Nanobody mutations at a tryptophan-bearing site on an enterococcal protein

A tryptophan, the largest of the amino acids, lies on one strand of the site examined here, in the company of tyrosines, a proline and charged residues of both signs. The target was an immunoglobulin-like domain-containing protein from Enterococcus, possibly a single domain of it, and the binder was a nanobody. All structures and binding changes described here were computed, and none was observed experimentally.

Target sequence: MYNGVESVVTEKEYTAIIEAKILTVDEYVPGTSTWVTGTYQGTLVEKVGLYINGEHIYSVPIDQADPPNFKYYRKGLLATDVVKVYIADKDDKELDQADVPIKQE

Starting nanobody: QVQLVESGGGLVQAGDSLRLSCAASGRTDDIVYMGWFRQAPGKERERVASIYLPEGSTDYADSVKGRFTISRDNAKRTLYLQMNTLKPEDTAVYYCAADDQYRGMYWGQGTQVTVSS

Structure prediction before any mutation:
């Protein structure tokens, strides 16, 4: 671990730049769920969006008062849909994506 | 099923204000996102401002923050963009867009905004 003034600056820069990653994605239940939800990490992450059957859907701001949670309002997803969630920075640059598990029954 | 019609564009001088309108018609009850995008000649379309309706959150491009305000009249199903302190670099075709959750994004025809120095 770093020591001294240079160590403090380096450590702060280290912790201020946390690699963006989707950590969990909750199961979506067709007919019941109205939100795609989960958790993330990353200092640059500000937005969340979806891919639905390969189509890129716009991103929306993540509620900065509720870290590390994301949510994306979307009802009407079907068990046959292929859905991914992505996280993005303030400029809509995609930082990570993950599959949304959809209940098959 | 959703039609979007923009209005309010025109030729103005730097420093002027304009208000763009976007009237939504058809099956508008499922709309959850509306936004303004613009495209200048030779450039890619960029987001200017948007409203995410479930949470009421707004988002602005850095280049327009403090000058542009997005708003919506729920009774009229109309989206507005108030553009103050216009600059020549705001010259573009402005597009209204909406998402109804099922068919992806709907786009209007665009309205030209030209800002002369």
């Amino acid at each position: 671990m770093y020591n001294g003034v240079e160590s403090v600056v380096t450590e702060k820069e280290y912790t201020a730049i946390i690699e963006a990653k989707i950590l969990t994605v909750d199961e979506y239940v067709p007919g019941t769920s109205t939100w795609v939800t989960g958790t993330y990490q990353g200092t640059l992450v500000e937005k969340v969006g979806l891919y639905i059957n390969g189509e890129h859907i716009y991103s929306v701001p993540i509620d900065q008062a509720d870290p590390p949670n994301f949510k994306y309002y979307r009802k009407g997803l079907l068990a046959t849909d292929v859905v991914k969630v992505y996280i993005a920075d303030k400029d809509d640059k995609e930082l990570d994506q993950a599959d949304v598990p959809i209940k098959q029954e | 099923q959703v039609q979007l019609v923009e209005s309010g564009g025109g030729l103005v001088q730097a420093g002027d204000s304009l208000r763009l309108s976007c009237a939504a018609s058809g099956r508008t009850d499922d709309i959850v996102y509306m936004g303004w995008f613009r495209q200048a000649p030779g450039k890619e379309r960029e987001r200017v401002a948007s409203i995410y309706l479930p949470e009421g959150s707004t988002d602005y491009a850095d280049s327009v923050k403090g000058r542009f305000t997005i708003s919506r009249d729920n009774a009229k199903r109309t989206l507005y963009l108030q553009m103050n302190t216009l600059k020549p670099e705001d010259t573009a075709v402005y597009y209204c867009a909406a998402d109804d959750q099922y068919r992806g994004m709907y786009w209007g025809q665009g309205t030209q905004v030209t800002v002369s120095s």

Residues are numbered sequentially along each chain, without an antibody numbering scheme. Each mutant was made from the working design, the best nanobody up to that point and initially the starting sequence, which could not be placed reliably on the target.

Predicted binding held with V32→I in CDR1. The mutation added one carbon to a branched hydrophobic side chain, but the nanobody still lacked a definite position, and valine was kept.

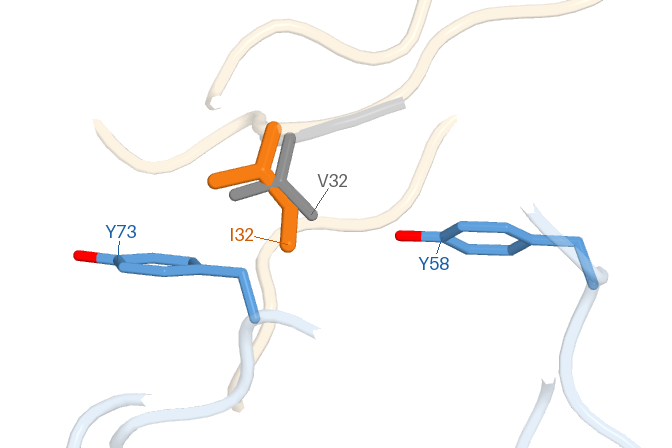
V32→I near target Y58 and Y73, with the old side chain in gray, the new one in orange and target residues in blue. Here and below, any dashes link polar atoms that lie close in one sampled model; the text goes by what most predictions agree on, which may be fewer bonds.

In the D30→F/Q101→D variant, modelled recognition of the target was about equal to that of the working design. Exchanging an acid for a ring in CDR1 while adding an acid to CDR3 left the placement unresolved, and neither mutation was retained.

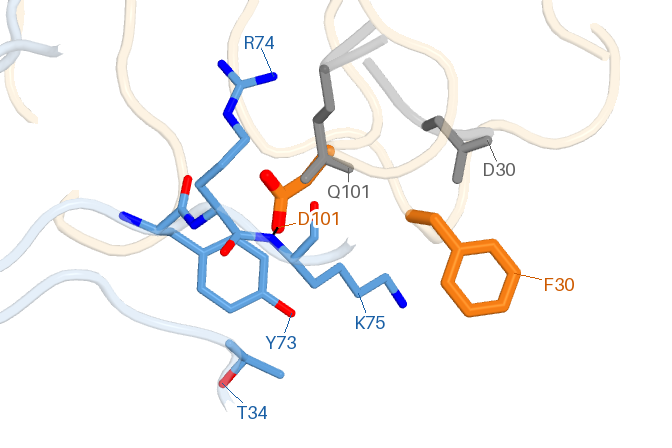
D30→F/Q101→D with target T34, Y73, R74 and K75.

D99→W in CDR3 was a probable impairment, according to the computation. A bulky indole replaced a small carboxylate, although without a dependable complex the setback could not be traced to any contact.

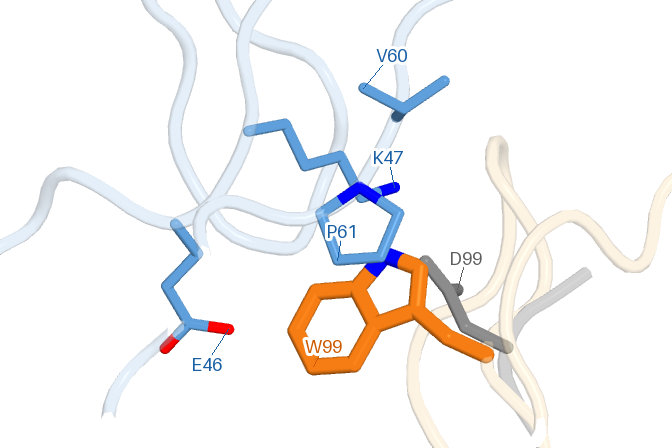
D99→W with target E46, K47, V60 and P61, the old binder superposed on the new pose.

Binding with G104→K was predicted to worsen. Lysine brought a long, positive side chain to a CDR3 position that had none and may have restricted the loop, but no trustworthy structure supported that inference.

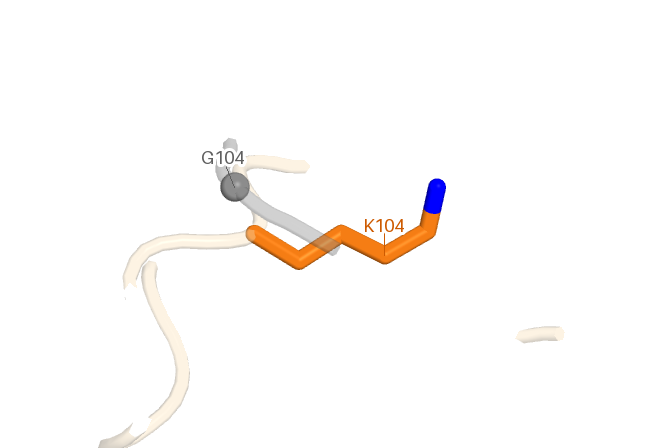
G104→K, the old binder superposed on the new pose, with no target residue near enough to draw.

In the D30→Y variant, computed recognition was poorer than in the working design. This aromatic substitution in CDR1 also failed to settle the nanobody, so no contacts were available to explain the decline.

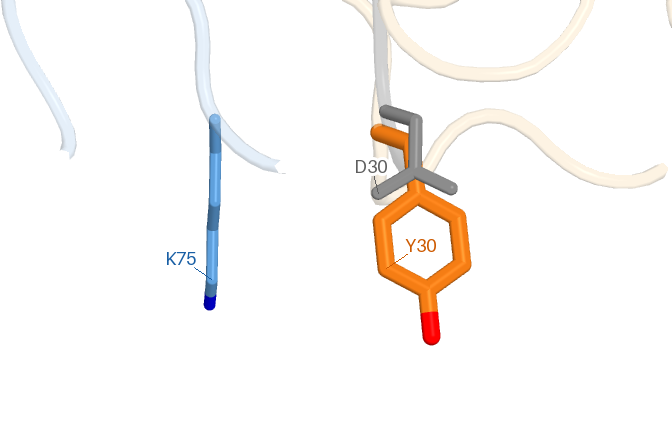
D30→Y with target K75.

For P54→G/G104→N, the prediction was an impairment. CDR2 lost a rigid proline and CDR3 a flexible glycine, and with the complex still uncertain their effects could not be separated.

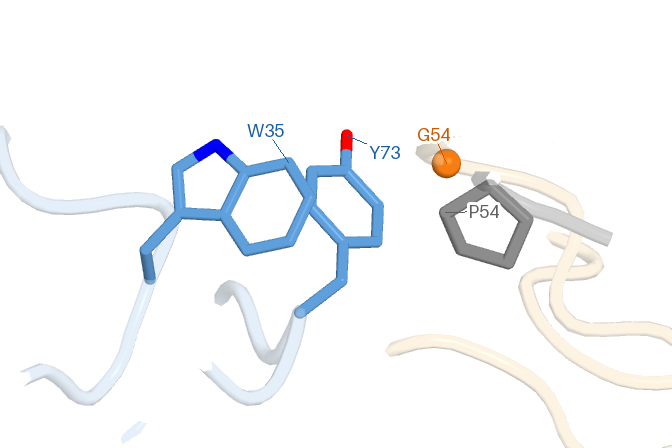
P54→G with target W35 and Y73.

Predicted binding worsened with D99→K. Reversing this CDR3 charge produced no credible placement, and the starting sequence remained the working design.

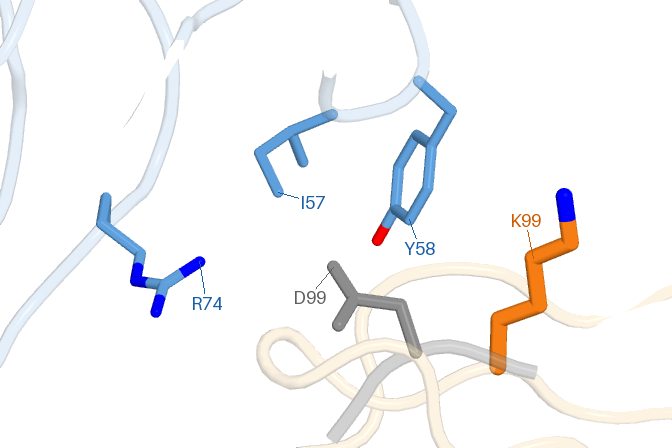
D99→K with target I57, Y58 and R74.

In the S57→F variant, modelled recognition improved. The nanobody now took up a well-defined position, with the new CDR2 phenylalanine resting against P61 and D63 in a target loop. Aromatic rings stack favorably on proline, and this one probably supplied an anchor that the small, polar serine could not. The mutant became the working design.

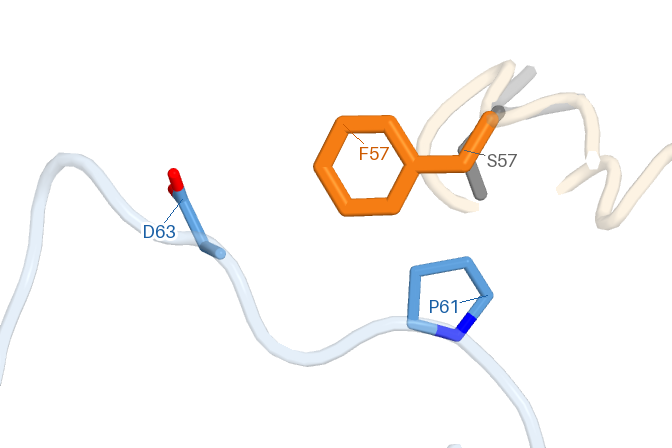
S57→F with target P61 and D63.

F57→G/D99→L registered as a large predicted impairment, and the defined placement disappeared. Glycine removed the ring from target P61 and D63. Binder D99 had lain against target Y58, hydrogen-bonded to it and formed a salt bridge with target R74, and leucine could supply neither polar interaction. Either loss might have been responsible.

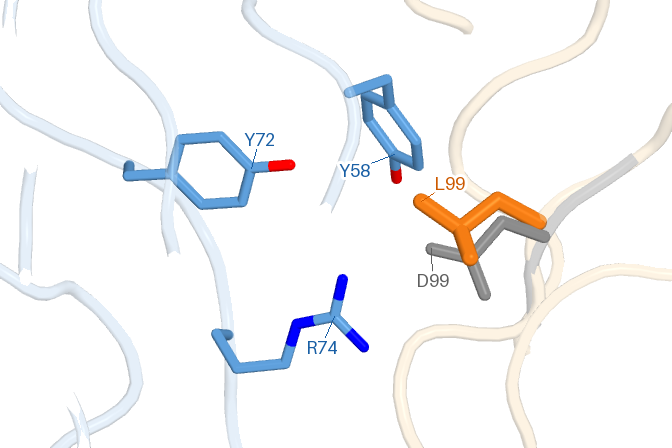
D99→L with target Y58, Y72 and R74, the variant superposed on the earlier pose.

Binding with Y52→N/E55→Q in CDR2 was predicted to improve greatly. Binder Y52 had touched target V60 and hydrogen-bonded to the backbone of Y73, whereas the smaller asparagine kept only the V60 contact. Binder E55 had paired with target K71 but also sat near the like-charged D63; the neutral glutamine lay against target W35 instead. Relief of repulsion and a closer fit to the tryptophan may have outweighed the lost hydrogen bond and salt bridge, though neither mutation was tested alone. Both were carried forward.

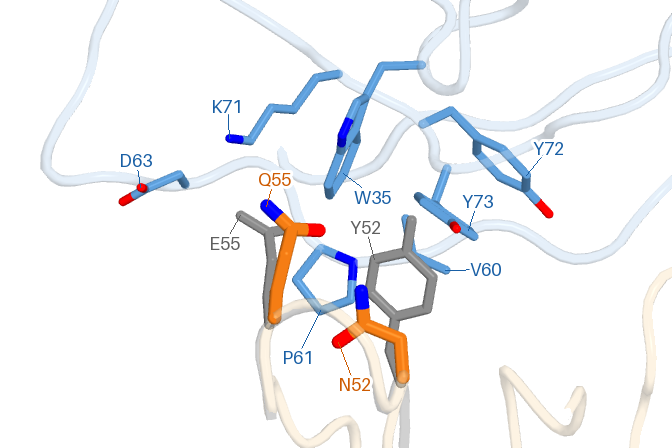
Y52→N/E55→Q with target W35, V60, D63, K71 and Y73.

In the Y33→H/D59→E variant, computed recognition was far poorer, and no reliable complex remained. Y33 in CDR1 had leaned on target Y58, while D59 in CDR2 had contacted target P61 and formed a salt bridge with K47, close to the acidic D92. Both mutations were chemically modest, yet a smaller, more polar ring or a longer acid may have been enough to spoil the fit.

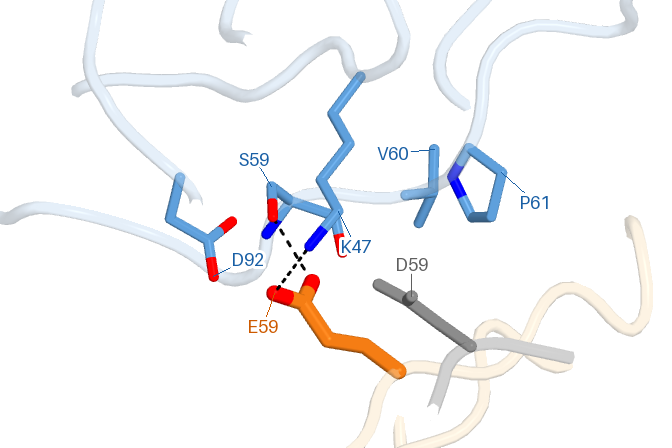
D59→E with target K47, S59, P61 and D92.

D59→N/Y102→K emerged as a predicted improvement. Asparagine stayed against target P61 and exchanged the salt bridge with target K47 for a hydrogen bond, removing a negative charge from beside target D92. In CDR3, Y102 had only grazed target K75, and the lysine made no lasting contact. Elsewhere, the binder's framework R47 gained hydrogen bonds to target S59 and its backbone, binder Q101 bonded to the backbone of target Y73, and binder D99 lost its salt bridge with R74. Neutralizing position 59 offered a plausible explanation, although the lysine could also have contributed. This mutant became the working design.

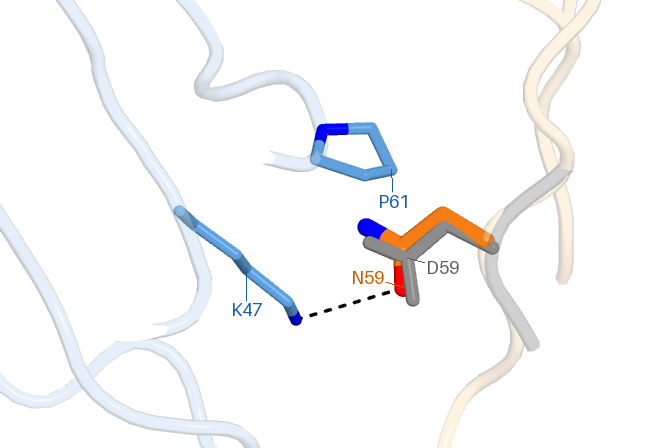
D59→N with target K47 and P61.

Predicted binding worsened sharply with D99→Y. The aspartate's packing and hydrogen bond with target Y58 were lost, and the nanobody adopted a different pose, with the tyrosine against target Q41, P67 and P68. The original arrangement apparently could not accommodate a large ring in place of the small acid.

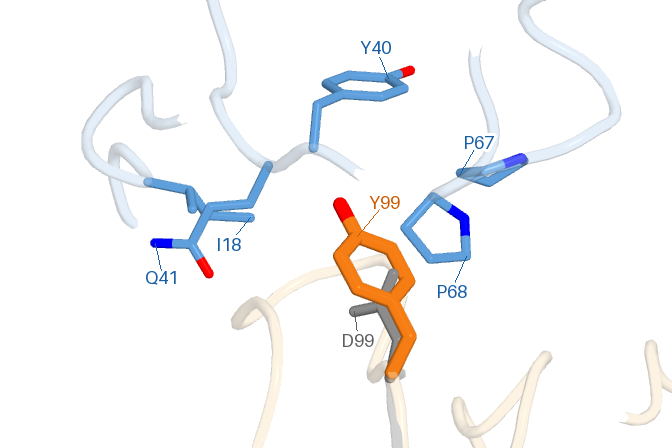
D99→Y with target Q41, P67 and P68, the old binder superposed on the new pose.

In the N59→D/D99→E variant, modelled recognition was far poorer than in the working design. Binder D59 regained its salt bridge with target K47, along with its proximity to D92, and binder E99 reached target R74 while keeping the contacts with Y58. The hydrogen bonds from binder R47 to target S59, however, vanished. They had appeared when N59 was introduced, suggesting that a neutral residue there favored them, although the longer acid at 99 might share the blame. Added salt bridges evidently did not guarantee a better prediction.

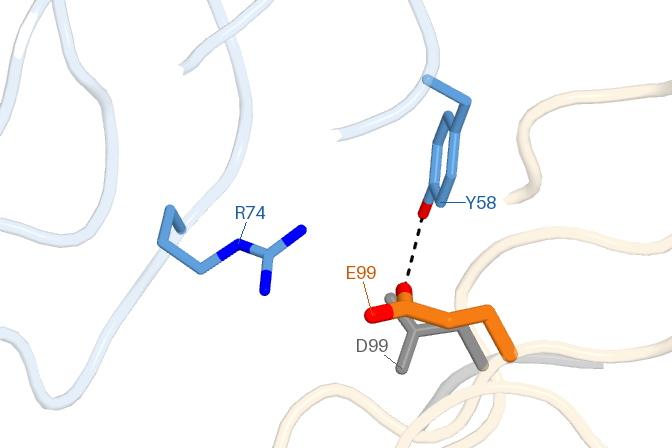
D99→E with target Y58 and R74.

For Q55→V/F57→V in CDR2, the computation pointed to a severe impairment, with no dependable placement. Glutamine had rested on target W35 and phenylalanine on P61 and D63. Short, branched valines probably could not reach across these surfaces despite being hydrophobic, though the cost of each was not isolated.

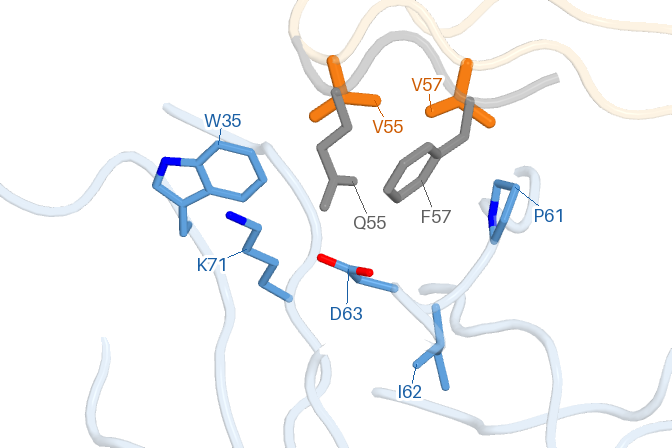
Q55→V/F57→V with target W35, P61, D63 and K71.

Binding with V32→I, now made in the current working design, was predicted to worsen greatly. Valine had sat against target Y73, and with isoleucine the nanobody lost its defined position. The same mutation had been neutral in the starting sequence, presumably because there was then no settled interface for an extra carbon to crowd.

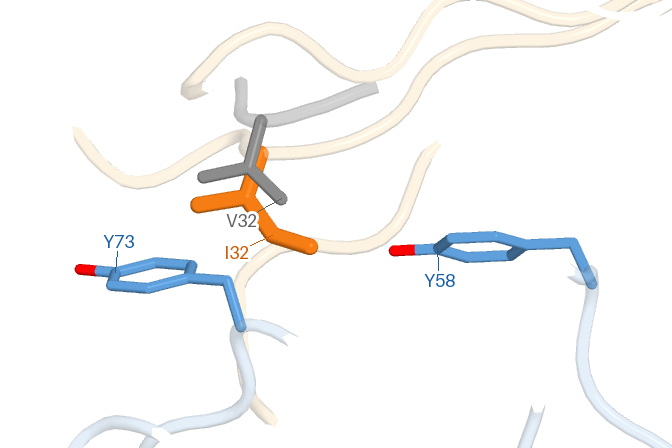
V32→I with target Y58 and Y73.

In the V32→Q/Y33→D variant, computed recognition was far poorer and the placement again uncertain. Binder V32 and Y33 had contacted target Y73 and Y58, respectively, and an amide and an acid were probably poor substitutes against those aromatic rings.

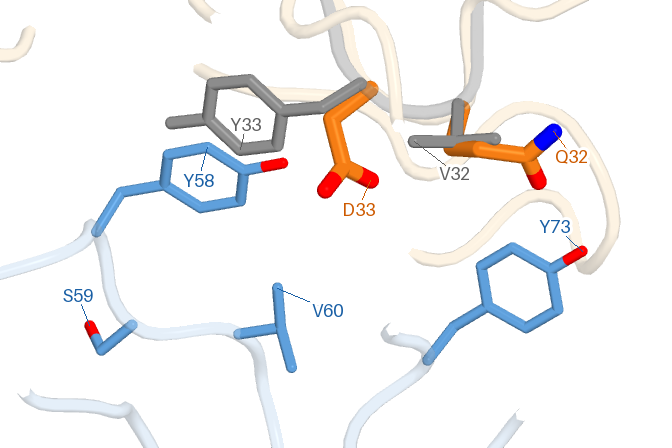
V32→Q/Y33→D with target Y58, S59, V60 and Y73, the variant superposed on the earlier pose.

The best design overall therefore carried Y52→N/E55→Q/S57→F/D59→N/Y102→K. It had a confidently modelled interface and was predicted to bind far better than the starting nanobody.

Final nanobody: QVQLVESGGGLVQAGDSLRLSCAASGRTDDIVYMGWFRQAPGKERERVASINLPQGFTNYADSVKGRFTISRDNAKRTLYLQMNTLKPEDTAVYYCAADDQKRGMYWGQGTQVTVSS

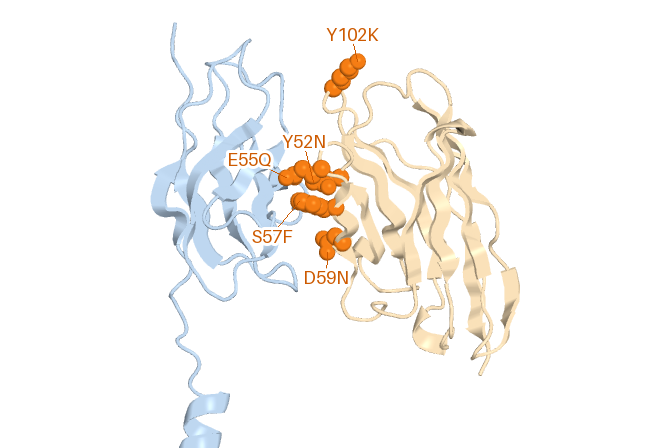
The whole final complex, with the target in pale blue, the binder in pale orange and side chains differing from the start as orange spheres.

On this target, the predictions favored a CDR2 with an aromatic ring at 57 against target P61, the only gain isolated by a single mutation. Around it they favored neutral amides, with binder N52 on target V60, Q55 on W35 and N59 at K47, while binder P54 lay against W35 and Y73. The target's tyrosines were best served by the original residues: a compact V32 and the polar Q101 at Y73, and an aromatic Y33, a short acidic D99 and M105 at Y58. In the framework, binder R47 engaged target S59 and D92, and binder D62 paired with target K90.

The predictions argued against enlarging binder positions 32 or 99 and, on the evidence of paired mutations, against giving up the phenyl rings at 33 and 57. They also disfavored acids at 55 and 59, where a salt bridge to a target lysine came at the price of sitting beside a target aspartate.